Reading an antibody interface with a Rieske ferredoxin

The starting design is an antibody Fv modelled against a Rieske family ferredoxin from Pseudomonadota. Every structure and binding effect here comes from computation rather than experiment.

Target: MTDWIDVCEFDAIDDEDVRRFDHADKTYAIYRYEDKVYATDGLCTHEKIHLGDGLVMEHVIECPKHNGRFDIRDGRALGAPVCVNLRTWPARVHEGRVQLQPEES

Starting design: VH: EVQLVESGGGLVQPGGSLRLSCAASGFLFGFFKMHWVRQAPGQGLEWVAYIRPGNGSTSYADSVKGRFTISADTSKNTAYLQMNSLRAEDTAVYYCARKIPHGFVPLPSDAFDYWGQGTLVTVSS VL: DIQMTQSPSSLSASVGDRVTITCRASQSISSYLAWYQQKPGKAPKLLIYSTSSLQSGVPSRFSGSRSGTDFTLTISSLQPEDFATYYCQQKDYSLNTYTFGQGTKVEIK

Modelled complex:
């Protein structure tokens, strides 16, 4: 059964920011833009760099290595040097908490 | 090697203005929140402001809102603190500091991992 | 609105003593409190982040813990180089501001 798991308070992620979240031997990146949150795999598909160190501008996450960019809503690679999409995971804000539906182990 | 070097401190009269600079090296400047923290003589630490240079987000302490403006120039890897309407209570050593990014460690952190050596601002008649 | 109160404001101790410094939050906060050491004329140095995680290069005699709204920095066996002022620090997420405790000065006895 895959349920929502608790990540953090909504306000613990600044607007246009990203947070690392580790769960069950997986690492995720949790993004905020305005009143919504999103989640992807934590590691950039081009290099093993954590996207929690990246730069969020609106719905775009820029990896600090080679400046690869992805759309945080669907994981789509937005051009060279990245060409492999990020996997996304359901994320929401519920009663002031950020929640995630992670990969089942 | 991460380095932060402050400059621009000095003696200024009340009501005057001064601009501090924080030259950064050894990291991707636009990706880190850059902070100013001050310390009055013989006193504790007081947070002043931050900027994230890559997206321009900022925040200020209530004590400086409307008088101080933080900015950054990513082409020069430099953050600035423009201080206007200076008061005697603004006399302090001003430190530049870098916040640990959220992906650097498994648990989120709001700590400052690197600090400059500070620049002294004296507001006196 | 979150206030951080450190205690004691100062203490005298001998080399080898166990030293405990407390930082109390005025409200319940996340567990992301930091501790800094500052020597005269020097910039602060990060010791502990996220309540209990040691920064790289910090000796294992330093540790951090939490009980409710009380956060504690412990030095298990005080060394000559540990005489300094210690500050706690956290982020007020609702105001998007940062707050330091008032400091605790550790002096040689």

Binder residues carry H: for the heavy chain or L: for the light, numbered sequentially along each chain. Residues without a prefix belong to the target.

In CDR-H1, H:F31 lies against G54, L55, E62, C63 and P64, with H:L28 also on P64. H:K33, H:R52 and L:K91 form salt bridges to the acidic pair D14 and D17. CDR-H3 rests on R19 and hydrogen-bonds through its backbone to G52 and D53, while L:Y93 covers D11 and A12. Each candidate makes one change to the parent sequence, the best design so far.

1. Problem: Is the predicted effect of H:F31W on affinity positive, negative or null? Solution: Strongly negative. Phenylalanine fits against the patch around L55 and P64, but the model cannot place the tryptophan variant with confidence. The larger ring may be too bulky, though no reliable contacts are available to show it.

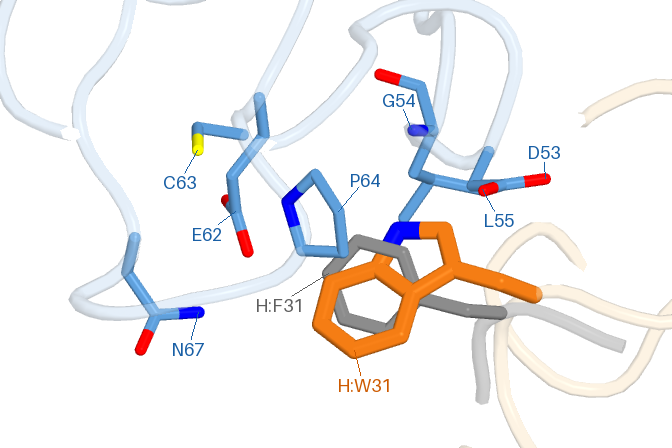
H:F31W beside target G54, L55, E62 and P64, with the old side chain gray, the new one orange and target residues blue. In every panel, a dashed line is a polar contact in that particular model; the text follows the consensus of the predictions, so the two can differ.

2. Problem: If we swap in H:K33R, in CDR-H1, does the modelled binder hold on any differently? Solution: Yes, it loses hold. Arginine keeps both of lysine's salt bridges, to D14 and D17, but H:P101 comes off D53. The charge is preserved, so the broader side chain may be disturbing the fit nearby.

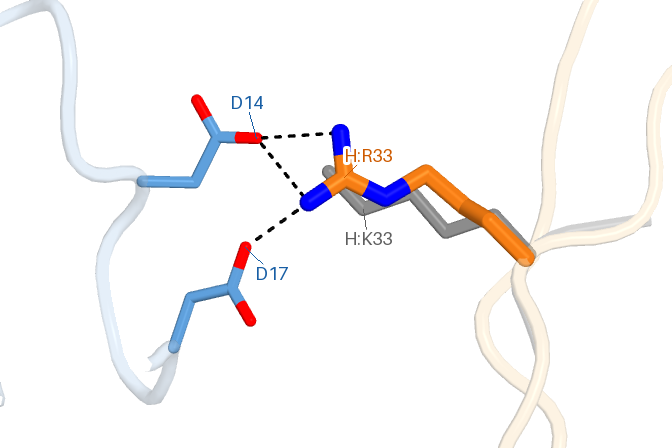
H:K33R with target D14 and D17.

3. Problem: Does H:P108D, in CDR-H3, retain less predicted affinity than the parent sequence? Solution: No, about the same. Proline rests on R19, whereas aspartate finds no lasting partner despite its complementary charge. H:H102 gains a backbone hydrogen bond to D53 as H:P101, H:G103 and H:F104 lose contacts with G52 and D53. The loop seems to tolerate some rearrangement.

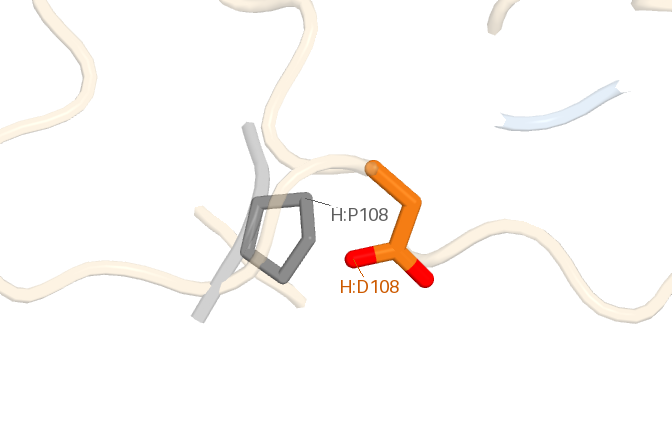
H:P108D, with the old binder laid onto the new pose and no target residue close enough to draw.

4. Problem: What binding outcome is expected for L:S53T, in CDR-L2? Solution: Likely improved. Neither serine nor threonine makes a steady contact with the target. In CDR-H3, H:H102 settles against G52, while H:P101, H:G103 and H:F104 lose contacts with G52 and D53. These shifts do not explain the gain, which is presumably indirect. L:S53T joins the parent sequence.

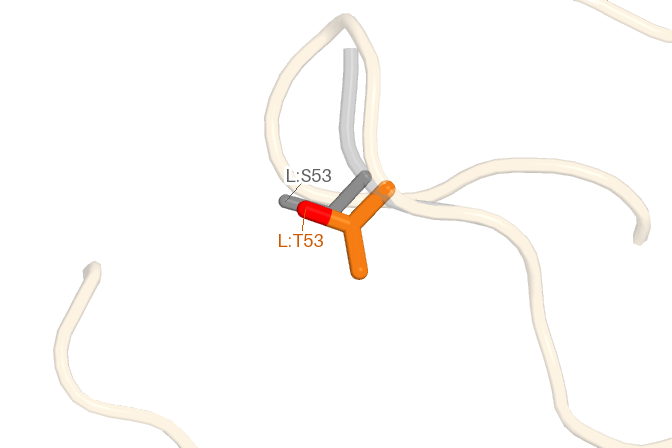
L:S53T, with no target residue close enough to draw.

5. Problem: How would you characterise the impact of L:S30N, in CDR-L1, on the modelled bound state? Solution: It is greatly destabilised. In the current parent sequence, serine hydrogen-bonds to E9. Asparagine loses that bond, and H:H102 leaves G52. Although an amide can also donate hydrogen bonds, the short hydroxyl probably has the better reach for this carboxylate.

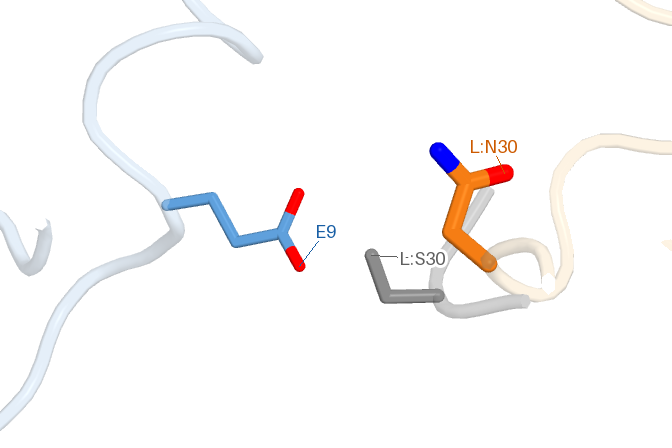
L:S30N with target E9.

6. Problem: Is H:V105L, in CDR-H3, predicted to have a positive, negative or null effect on affinity? Solution: Negative. Valine only grazes R20, leucine keeps no regular contact, and H:H102 again leaves G52. So little direct contact is at stake that valine's branched shape may matter mainly for the loop's conformation.

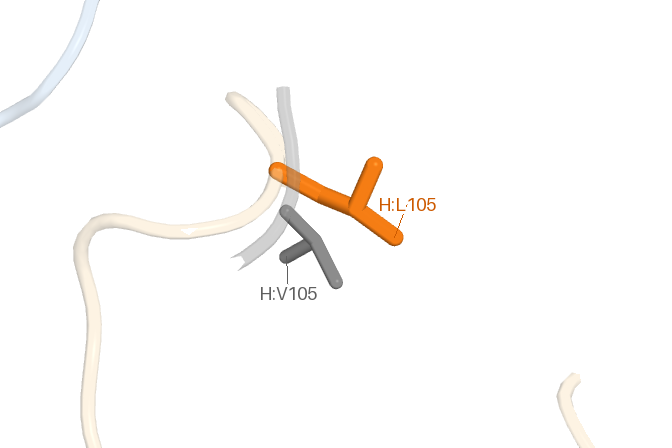
H:V105L, with no target residue close enough to draw.

7. Problem: With H:F104A in CDR-H3, does the modelled grip change? Solution: Yes, it holds on better. Phenylalanine merely brushes R20 and D53. With alanine, the backbone hydrogen-bonds to D53, and H:H102 gains contact with V18. Removing an underused ring probably lets the loop sit closer. H:F104A is carried forward alongside L:S53T.

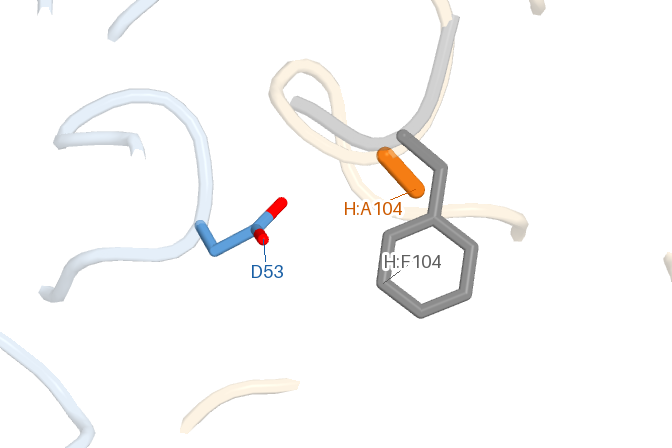
H:F104A with target D53.

8. Problem: Is the neighbouring change H:G103A expected to retain less affinity than the parent sequence? Solution: Yes, far less. Glycine's backbone hydrogen-bonds to R20, G52 and D53. Alanine keeps the bonds to R20 and D53 and presses against target H50 and D53, but loses the G52 bond. H:H102 gains a backbone bond to D53 but leaves V18, and H:A104 loses its D53 bond. Even a methyl group seems to crowd this close approach.

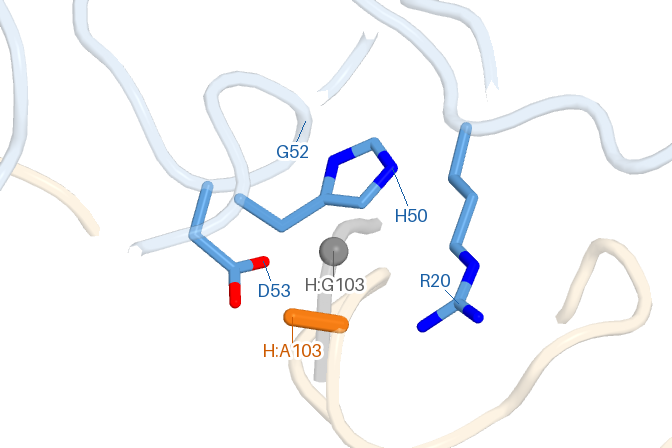
H:G103A with target R20, H50, G52 and D53.

9. Problem: What is the expected binding outcome of H:L107E, also in CDR-H3? Solution: Likely comparable to the parent sequence, which is kept. Neither side chain engages the target consistently, which may be why a charge is tolerated. The H:H102 contact with V18 and the H:A104 bond to D53 both disappear, so those losses alone need not be costly.

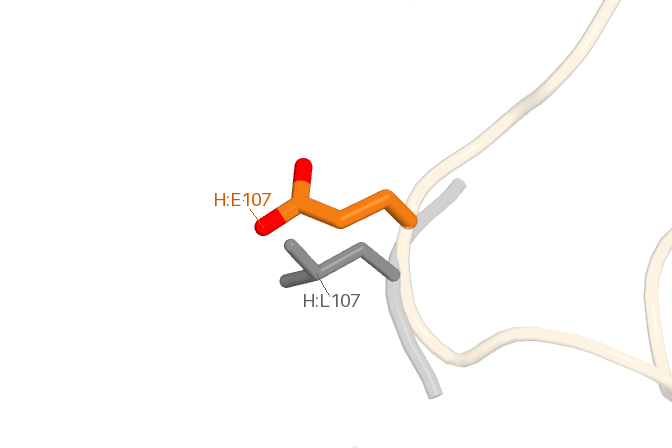
H:L107E, with no target residue close enough to draw.

10. Problem: What does H:Y50S, in CDR-H2, do to the computed bound state? Solution: It destabilises it severely. Tyrosine hydrogen-bonds to D14, which serine's hydroxyl appears too short to reach. H:K33 also loses its salt bridge to D17. In CDR-H3, H:H102 trades V18 for a backbone bond to D53, and H:A104 lets go of D53. The ring may both position the hydroxyl and support its neighbours.

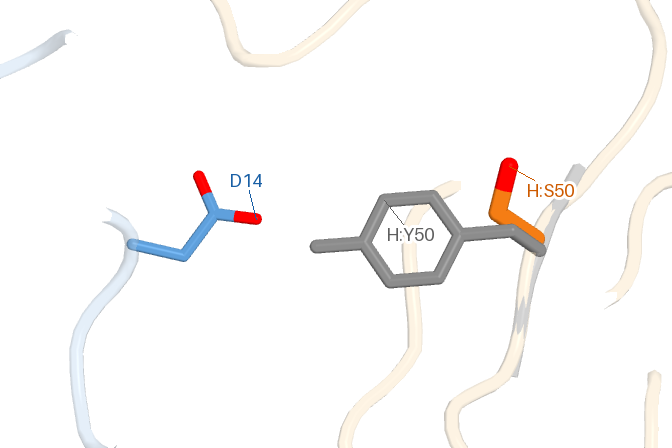
H:Y50S with target D14.

11. Problem: Is the predicted effect of H:N55R, in CDR-H2, positive, negative or null? Solution: Strongly negative. Asparagine hydrogen-bonds to the backbone of E16 and V56 and sits against L55. Arginine exchanges all this for packing and a salt bridge with E16, while the bonds from H:A104 to D53 and L:S30 to E9 vanish. A compact amide anchored to the backbone apparently suits this site better than a long, charged side chain.

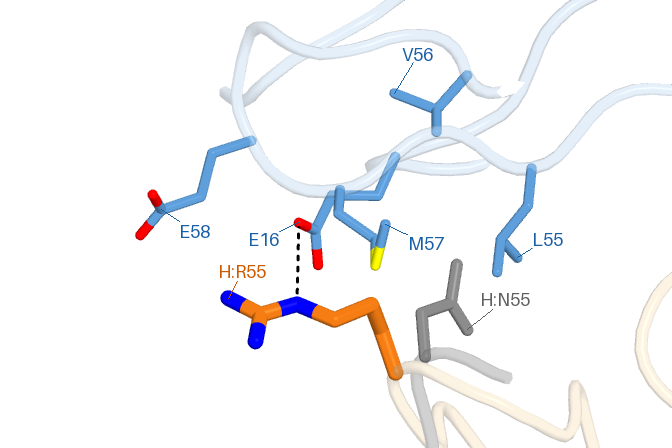
H:N55R with target E16, L55, V56, M57 and E58.

12. Problem: If we swap in H:F31L, does the binder hold the target differently in the model? Solution: Yes, it loses much of its hold. Leucine still meets L55 and P64 but gives up phenylalanine's contacts with G54 and E62. Hydrophobicity alone seems insufficient, and the flat ring probably supplies the coverage this patch needs.

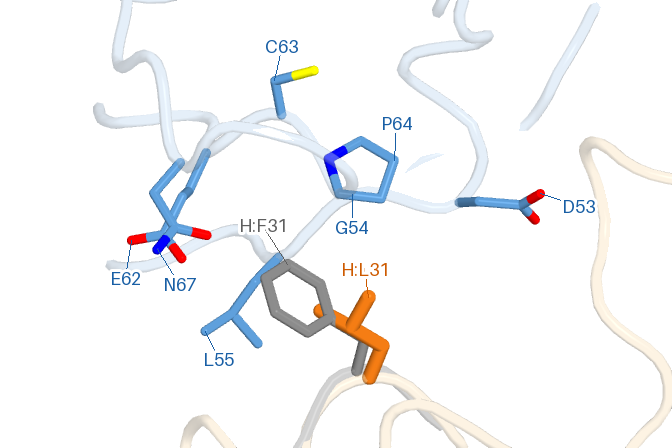
H:F31L with target G54, L55, E62 and P64.

13. Problem: Does H:A104Y retain less predicted affinity than the parent sequence? Solution: Yes, much less. Alanine's backbone bond to D53 gives way to a glancing contact. H:H102 also leaves V18, and L:S30 releases E9. Both aromatic residues tried here fare worse than alanine, suggesting that bulk hinders the loop's approach.

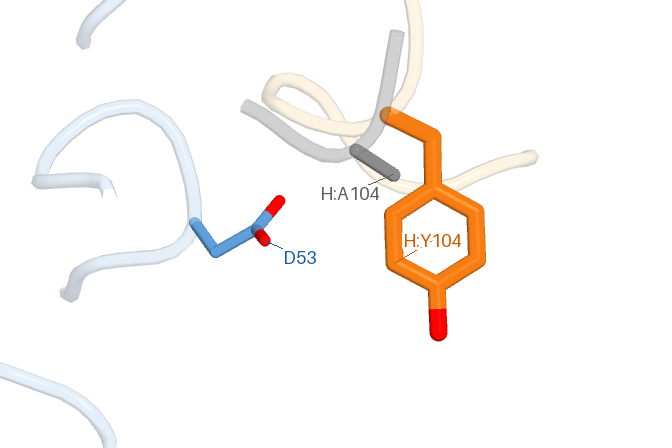
H:A104Y with target D53.

14. Problem: What binding outcome is expected for H:Y50R? Solution: Likely much impaired. Arginine turns tyrosine's hydrogen bond to D14 into a salt bridge, and H:A104 loses its bond to D53. D14 already pairs with H:K33 and L:K91, so another cation may add little. Taken with the serine result, this suggests that tyrosine's shape matters as well as its ability to reach D14.

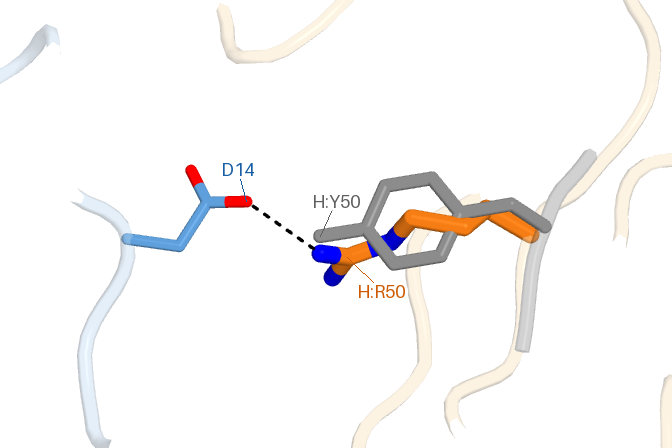
H:Y50R with target D14.

15. Problem: How does H:P101Y, in CDR-H3, affect the modelled bound state? Solution: It is greatly destabilised. Tyrosine lies against D53 just as proline does, and only the H:H102 contact with V18 is lost. The contacts do not account for so large a drop. Proline's rigid ring may help hold the loop in shape.

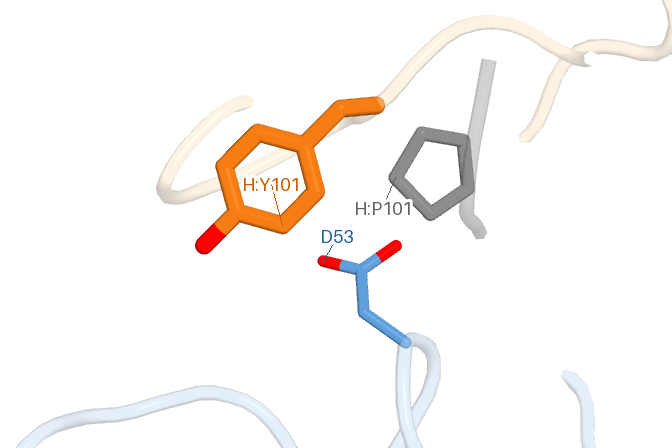
H:P101Y near target D53, with the old binder laid onto the new pose.

16. Problem: Is the computed effect of H:F31S on affinity positive, negative or null? Solution: Strongly negative. Serine hydrogen-bonds to the D53 backbone and still touches L55, but abandons G54, E62 and P64. H:H102 swaps V18 for a backbone bond to D53, and L:S30 releases E9. The new polar bonds apparently cannot replace the ring's packing. Tryptophan, leucine and serine all fall well short of phenylalanine here.

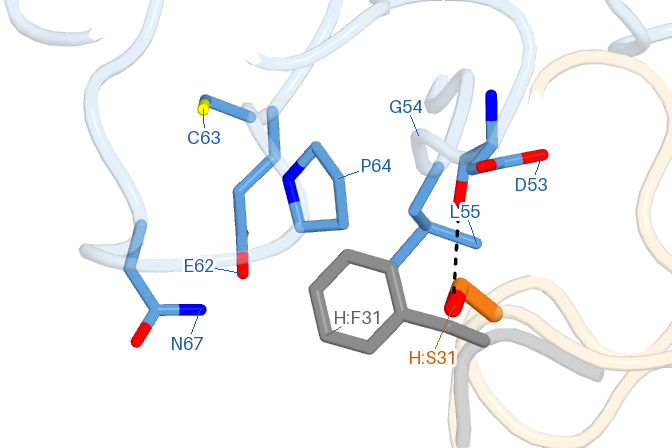
H:F31S with target D53, G54, L55, E62 and P64.

The best design is candidate 7, which carries L:S53T and H:F104A. It is predicted to bind far better than the starting design, and its interface is modelled with confidence.

Final design: VH: EVQLVESGGGLVQPGGSLRLSCAASGFLFGFFKMHWVRQAPGQGLEWVAYIRPGNGSTSYADSVKGRFTISADTSKNTAYLQMNSLRAEDTAVYYCARKIPHGAVPLPSDAFDYWGQGTLVTVSS VL: DIQMTQSPSSLSASVGDRVTITCRASQSISSYLAWYQQKPGKAPKLLIYSTSTLQSGVPSRFSGSRSGTDFTLTISSLQPEDFATYYCQQKDYSLNTYTFGQGTKVEIK

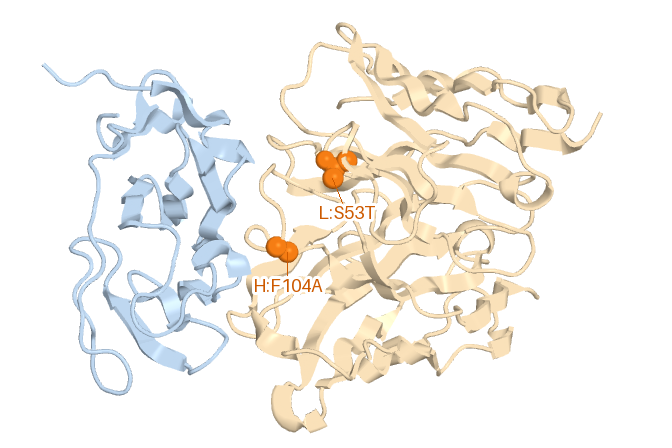
The final complex, with the target pale blue, the binder pale orange and the side chains that differ from the start as orange spheres.

For this target, the predictions favor phenylalanine at H:31 to cover the patch around L55 and P64. At D14 and D17, they favor lysine at H:33 and tyrosine at H:50, alongside the untested salt bridges from H:R52 and L:K91. Short polar side chains suit two other anchors: asparagine at H:55 for the backbone of E16 and V56, and serine at L:30 for E9.

Against R20, G52 and D53, the predictions favor a CDR-H3 that can bring its backbone close, with proline at H:101, glycine at H:103, alanine at H:104 and valine at H:105. H:107 and H:108 each tolerate an acidic replacement without benefit, and threonine at L:53 helps without a steady contact. Avoid adding bulk at H:103 to H:105, resizing the ring at H:31, or putting arginine at H:33, H:50 or H:55 simply because the surface is acidic.